Student: The target is an Hpt domain-containing protein from Thiospirochaeta perfilievii. Where does the nanobody sit on it?

Tutor: On a mostly helical surface that mixes hydrophobic and charged side chains. All structures and outcomes here are computed, and none has been tested by experiment.

Student: The target sequence is: MEIMNISAFLEEMDNDYDDVNMIVTEFSESIKIQLQNMLEQLGRGDFTTLSREAHSIKGGARNVMAPRLESAAENLEFAAKDFNQNNIKKSLNNLSEEFLVFNKFITENLYINH

The starting nanobody is: QVQLQESGGGSVQAGGSLRLSCVASGSILRKLAVDWYRQAPGKQRELVAGITKGGSTNYGDFVKGRFTISRDNAKNTVYLQMDSLKPEDTAVYYCAAGLSGSPDDGFRYWGHGTQVTVSS

A model of the two together, with the target as the first chain:
């Protein structure tokens, strides 16, 4: 599974690098906030809200053609819907790791402005 | 950061009409699916209408042909024409935009909302 299909996403966006960079940056910033929220939701047992946050990340990852991030978010969504606290912890850690991989990848391969 | 701005809200008598507009900074809105939602006090937010990048539309069941969503890509604007308004349509109306036409999928930009009030 690839981290992100940048070429396909650029083509979908009419090869508009400025729009792609803007959307991907704002998506990445949204995930940072959502990960913080989900840690709080896990701590208070609000798995319904946590599942909605994970669902949002899954959809965003699909939209920017980031299948690894999408899969990690889907696993977390399923764990939250199952109310399985141990699986939620594992899946949230994995999503956090995949987000760091994604964020490094877009920094090195998308934000290539001189 | 992309900012969505709604306008065109206000007060109207039952049976009247309003046209809401949703604009974005820059030209990005024409590359996005756009939805209108509404939320009345004490109620859940509900989908009113959506339009895809390609112009395909969908509507909430309660609309029953009274509302029309459209887009003008030259103006980077999406409209919601609301006809035959009822007191039940009183709510704050929000535009939301994203890459997907599904209201439940993914990252979305949201506007601040515009109030629509329909008097009997």
């Amino acid at each position: 599974m690839e981290i992100m299909n940048i070429s396909a996403f650029l083509e979908e966006m009419d090869n508009d690098y400025d729009d792609v960079n803007m959307i991907v940056t704002e998506f990445s910033e949204s995930i940072k906030i959502q990960l913080q929220n989900m840690l709080e939701q896990l701590g208070r047992g609000d798995f319904t809200t946590l599942s909605r946050e994970a669902h949002s990340i899954k959809g965003g990852a699909r939209n920017v053609m980031a299948p690894r991030l999408e899969s990690a978010a889907e696993n977390l969504e399923f764990a939250a819907k199952d109310f399985n606290q141990n699986n939620i912890k594992k899946s949230l850690n994995n999503l956090s790791e995949e987000f760091l991989v994604f964020n490094k990848f877009i920094t090195e391969n998308l934000y290539i402005n001189h | 950061q992309v900012q969505l701005q709604e306008s065109g809200g206000g007060s109207v008598q039952a049976g009247g009409s309003l046209r809401l507009s949703c604009v974005a900074s820059g030209s990005i809105l024409r590359k996005l699916a756009v939805d209108w939602y509404r939320q009345a006090p004490g109620k859940q937010r509900e989908l009113v209408a959506g339009i895809t990048k390609g112009g395909s539309t969908n509507y909430g069941d309660f609309v029953k042909g009274r509302f029309t969503i459209s887009r003008d890509n030259a103006k980077n604007t999406v409209y919601l024409q609301m006809d035959s308004l009822k007191p039940e349509d009183t709510a704050v109306y929000y535009c939301a935009a994203g890459l997907s036409g599904s209201p439940d999928d993914g990252f979305r930009y949201w506007g601040h909302g515009t109030q629509v009030t329909v008097s009997s």

Numbering runs sequentially along each chain, with no antibody scheme. What forms the starting interface?

Tutor: In CDR3, L99 packs against target F9, M13, I23 and N63, and F107 against target E26, F27 and S30. Binder Y109 hydrogen-bonds to target E26. In CDR1, I28 rests on target D19 and I23, while K31 forms salt bridges with target D16 and D19.

Student: Taking that as the parent, what does S102N/R108H do?

Tutor: It ranks higher and becomes the parent. Neither CDR3 position steadily touches the target before or after, so contacts don't explain the gain.

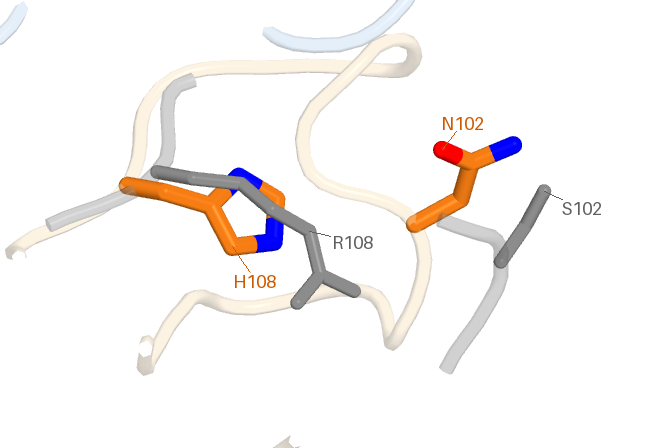
S102N/R108H, with no target residue near enough to draw; close-ups show old side chains in gray, new ones in orange and target residues in blue. Here and below, any dashes link polar atoms that lie close in one sampled model; the description keeps to bonds found in a majority of the models.

Student: And S100R/D105F?

Tutor: This pair is expected to help, and both mutations carry forward. S100 only grazes target N63, whereas arginine makes a salt bridge with target E12. D105 hydrogen-bonds to target H55, whereas phenylalanine lies across H55, K58, G59 and R62. Binder G106 also gains a backbone-to-backbone hydrogen bond with target S56.

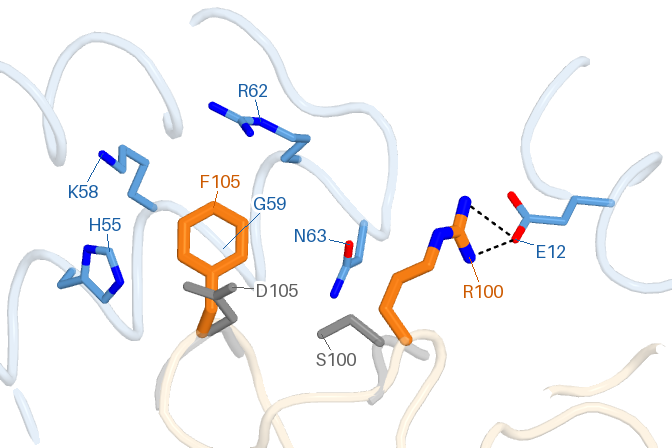
S100R/D105F with target E12, H55, K58, G59, R62 and N63.

Student: What if F105D alone is reversed into that parent?

Tutor: It ranks lower, so F105 stays. Aspartate recovers the hydrogen bond to target H55 but gives up the packing, and binder G106 loses its bond to target S56. This isolates the phenylalanine's benefit. Although the patch is basic, its exposed glycine and long side-chain stems probably suit a flat ring better than a short acid.

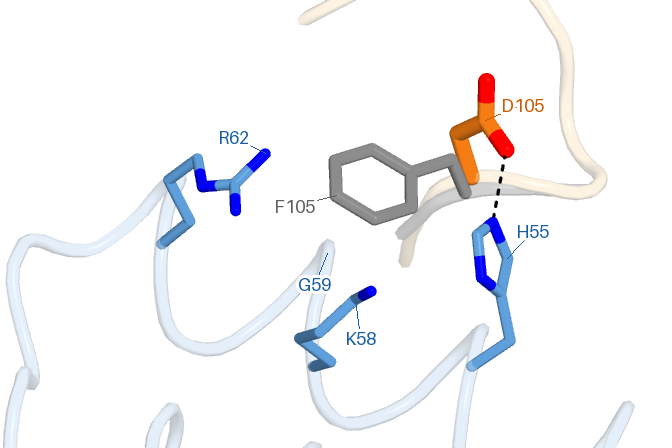
F105D with target H55, K58, G59 and R62.

Student: How does F105L/Y109E fare?

Tutor: Far lower, with no reliable binding pose predicted. Leucine may cover less of the patch around target G59, and glutamate would put a negative charge beside target E26. Either could be responsible.

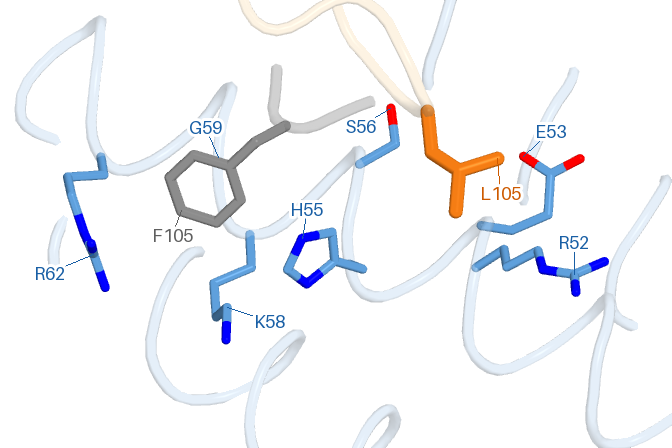
F105L overlaid on the parent's pose, with target R52, E53, H55, S56, K58, G59 and R62.

Student: What about I28R/R100Y?

Tutor: It is expected to hurt badly, and the complex cannot be modelled with confidence. Tyrosine cannot replace the salt bridge to target E12, and arginine may fit poorly where I28 meets target D19 and I23.

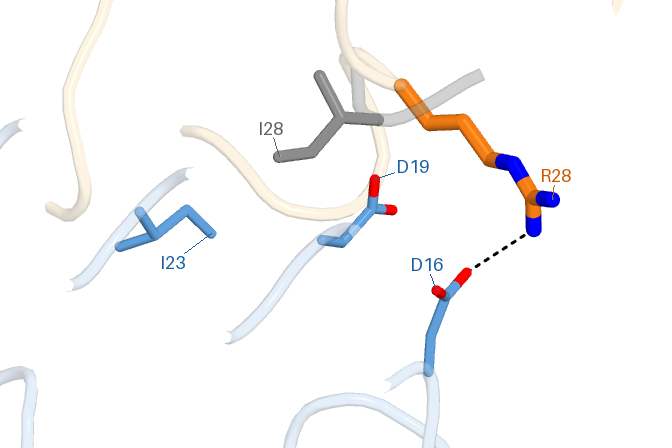
I28R with target D16, D19 and I23.

Student: And I28S/G106L?

Tutor: The mutant ranks much lower, again without a dependable pose. Serine offers little hydrophobic surface, while leucine adds bulk where the binder's backbone meets target S56. The two effects can't be separated.

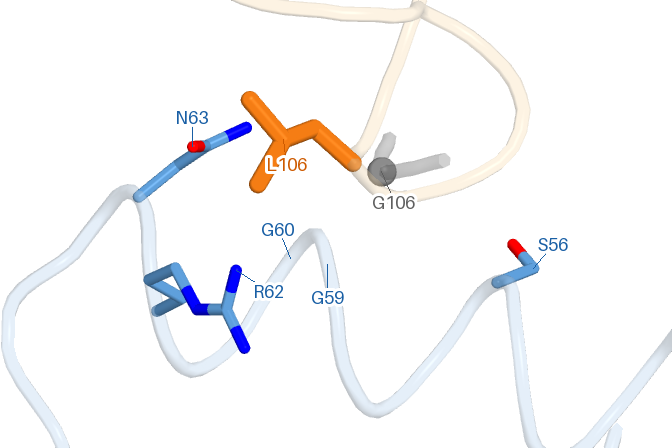
G106L overlaid on the parent's pose, with target S56, G59, G60, R62 and N63.

Student: What happens with L99V/Y109T?

Tutor: It falls far below the parent, and its placement is uncertain. Both side chains shorten, so valine may not reach target F9, M13 and I23, and threonine may not reach target E26.

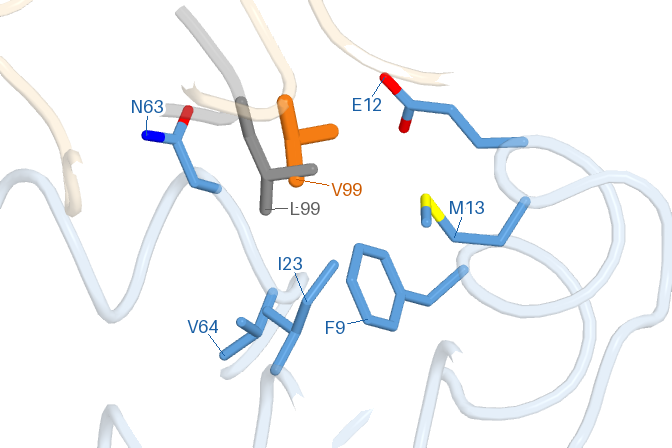
L99V with target F9, E12, M13, I23, N63 and V64.

Student: How about L99N/F107W?

Tutor: A large loss is expected, and no convincing pose emerges. Asparagine brings a polar amide to a largely hydrophobic patch, and tryptophan may be too big for the space beside target F27. Both explanations are inferences.

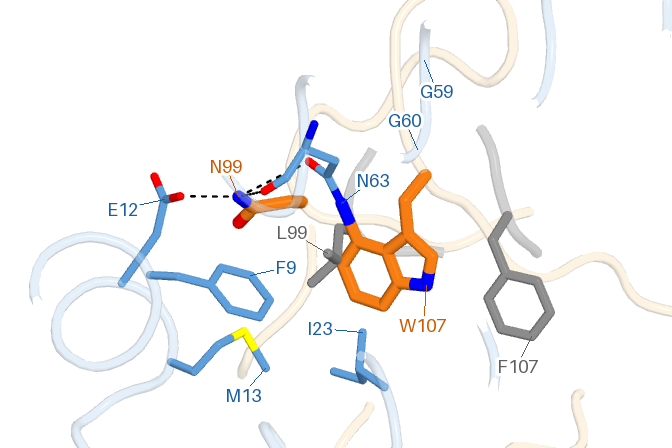
L99N/F107W with target F9, E12, M13, I23, G59, G60 and N63.

Student: What does P103A do?

Tutor: It ranks higher and is the new parent. Neither residue has a steady target contact, but binder R100 now packs on target N63, and F107 gains target I23 as I28 lets go of it. Removing proline's rigid ring may let CDR3 settle differently.

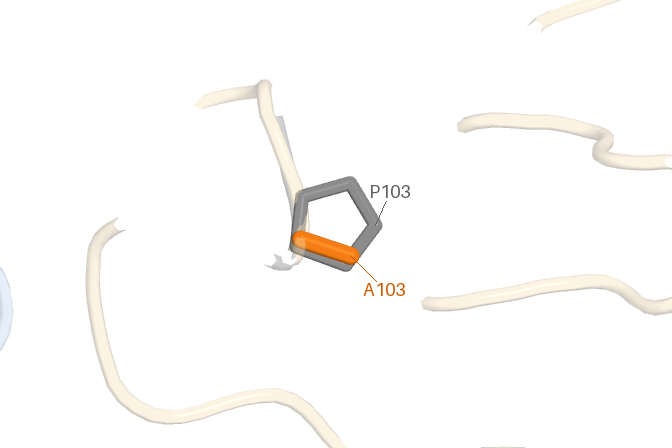
P103A, with no target residue near enough to draw.

Student: And G106S?

Tutor: That is expected to hurt a great deal. Serine touches target G59 and hydrogen-bonds to N63, but the backbone bond to target S56 disappears, and binder F105 comes off target K58, G59 and R62. Even a small side chain seems to displace the loop, which fits the earlier leucine mutant too.

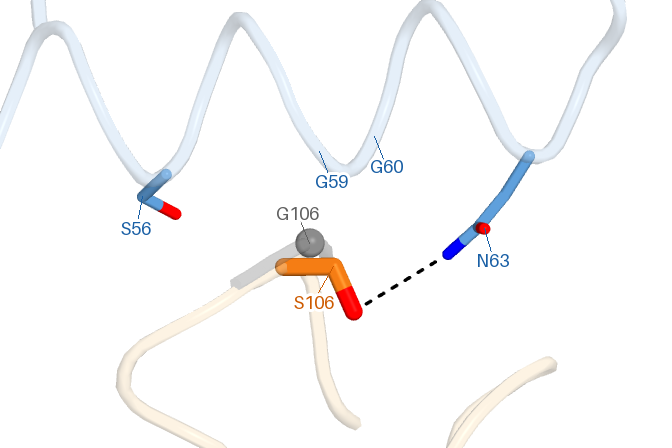
G106S with target S56, G59, G60 and N63.

Student: Where does F105D/Y109F rank?

Tutor: Far below the parent. Aspartate again trades packing for a hydrogen bond to target H55, and the bond to target S56 goes, as does a salt bridge from binder R30 to target D14. F109 packs on target I23 and E26, as the parent's tyrosine does, but has no hydroxyl to bond with E26. F105D alone costs less in the earlier parent, hinting that the hydroxyl matters.

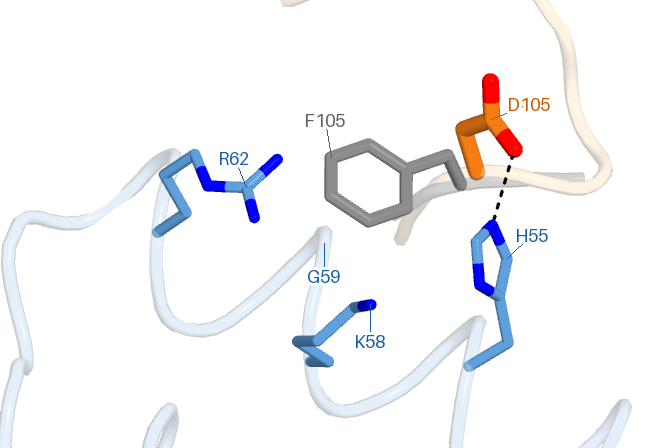
F105D with target H55, K58, G59 and R62.

Student: What about L32F/F105G?

Tutor: It ranks much lower. In CDR1, F32 packs on target I23, which leucine only brushes, but binder L99 and F107 both lose that residue. Glycine leaves target H55, G59 and R62 nearly uncovered, and the S56 bond is lost. Both mutations could contribute.

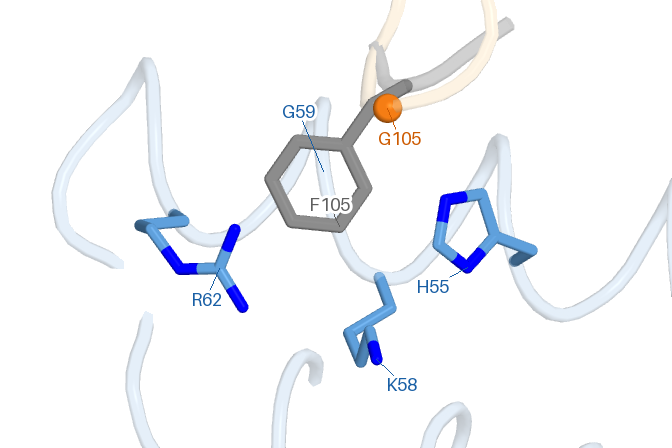
F105G with target H55, K58, G59 and R62.

Student: And I28R/N58A?

Tutor: The pair is expected to hurt considerably. I28 packs on target D19, but arginine finds no lasting contact, even with that acid nearby. Binder position 58, in CDR2, has none either way. Binder K53 also loses its hydrogen bond to target E12's backbone, and R100 and F107 lose some packing. I28R is the likelier cause, though it isn't isolated.

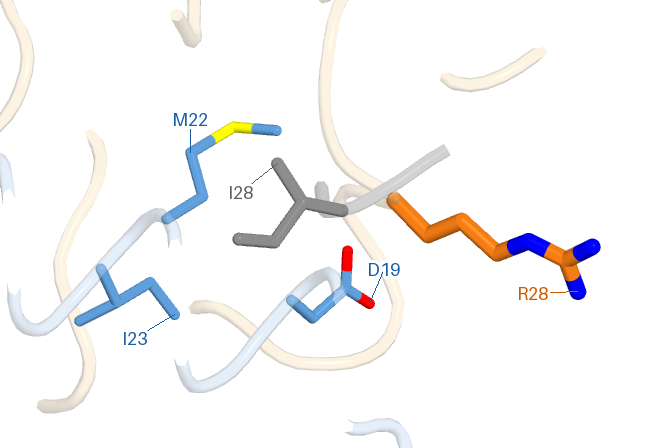
I28R with target D19, M22 and I23.

Student: How does Y109H compare?

Tutor: It ranks far lower. Histidine still packs on target E26 and hydrogen-bonds to it, but misses target I23. The polar bond alone seems insufficient without the larger, more hydrophobic ring.

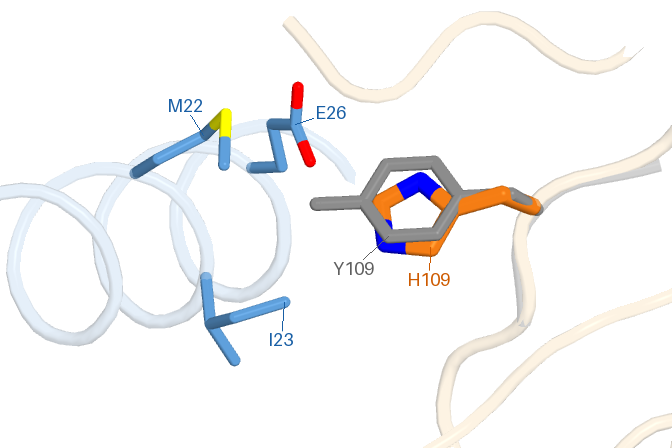
Y109H with target M22, I23 and E26.

Student: What comes of R100I/F107Y?

Tutor: A steep drop in rank. Isoleucine loses the salt bridge to target E12 and scarcely reaches N63, though binder K53 picks up a bridge to E12. Y107 keeps target E26, F27 and S30 but loses I23. The missing charge and the added hydroxyl are both plausible causes.

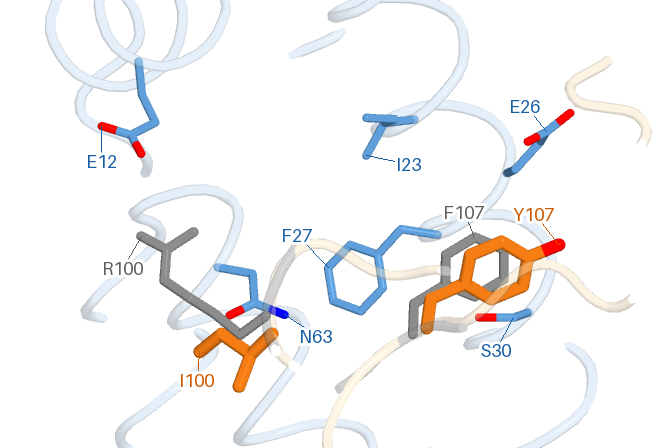
R100I/F107Y with target E12, I23, E26, F27, S30 and N63.

Student: And G106A/F107M?

Tutor: It is expected to hurt severely, leaving no trustworthy pose. A methyl group may crowd the close approach to target S56, as serine appears to, and flexible methionine may fill the space by target F27 less well than a ring.

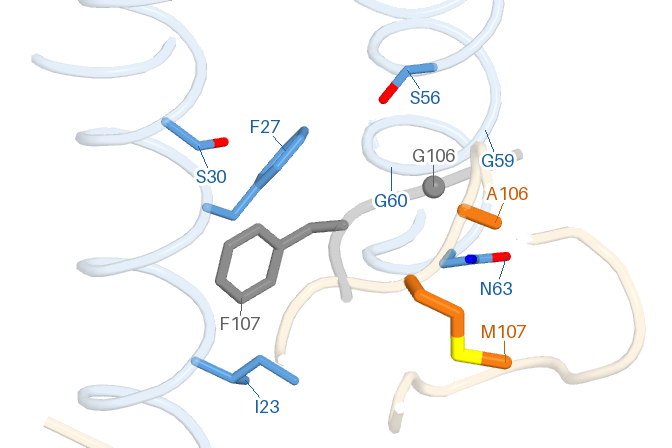
G106A/F107M overlaid on the parent's pose, with target I23, F27, S30, S56, G59, G60 and N63.

Student: What does Y109K give?

Tutor: A much lower rank. Lysine forms a salt bridge with target E26, but both it and binder F107 lose target I23. As with histidine, pairing with E26 apparently cannot make up for the lost packing.

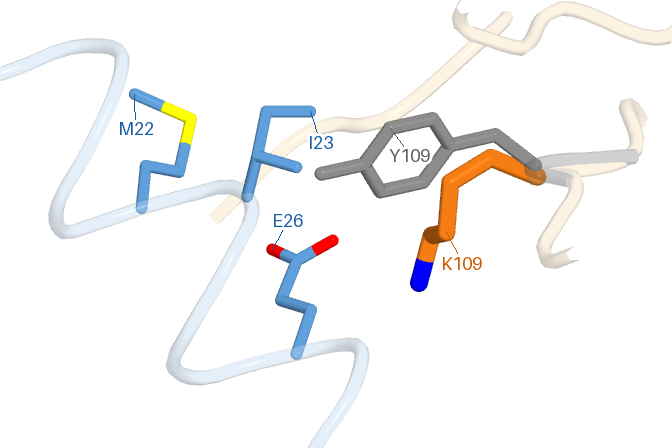
Y109K with target M22, I23 and E26.

Student: Which design is best overall?

Tutor: The parent carrying S100R/S102N/P103A/D105F/R108H. It ranks far higher than the start, and its interface is predicted with confidence.

Its sequence is: QVQLQESGGGSVQAGGSLRLSCVASGSILRKLAVDWYRQAPGKQRELVAGITKGGSTNYGDFVKGRFTISRDNAKNTVYLQMDSLKPEDTAVYYCAAGLRGNADFGFHYWGHGTQVTVSS

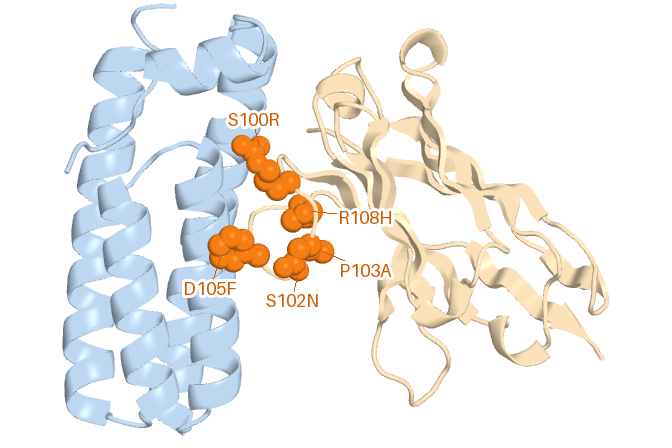
The final complex, with the target pale blue, the binder pale orange and side chains that differ from the start as orange spheres.

Student: So what does this target want from a binder?

Tutor: The predictions favor a CDR3 that packs closely against the helices. The clearest needs are a flat ring at F105 over target H55, K58, G59 and R62, glycine at 106 so the backbone can reach target S56, and tyrosine at 109 to touch target I23 while bonding to E26. Alanine is preferred to proline at 103.

They also favor keeping hydrophobic L99 against target F9, M13 and I23, F107 against target F27, I28 against target D19, and positive R100 by target E12, though those positions change only in paired mutations. Binder R30 and K31 supply positive charge for target D14, D16 and D19, but are never varied. Avoid adding a side chain at 106 or trading the rings at 105 and 109 for polar or charged groups, even ones that can bond to the target.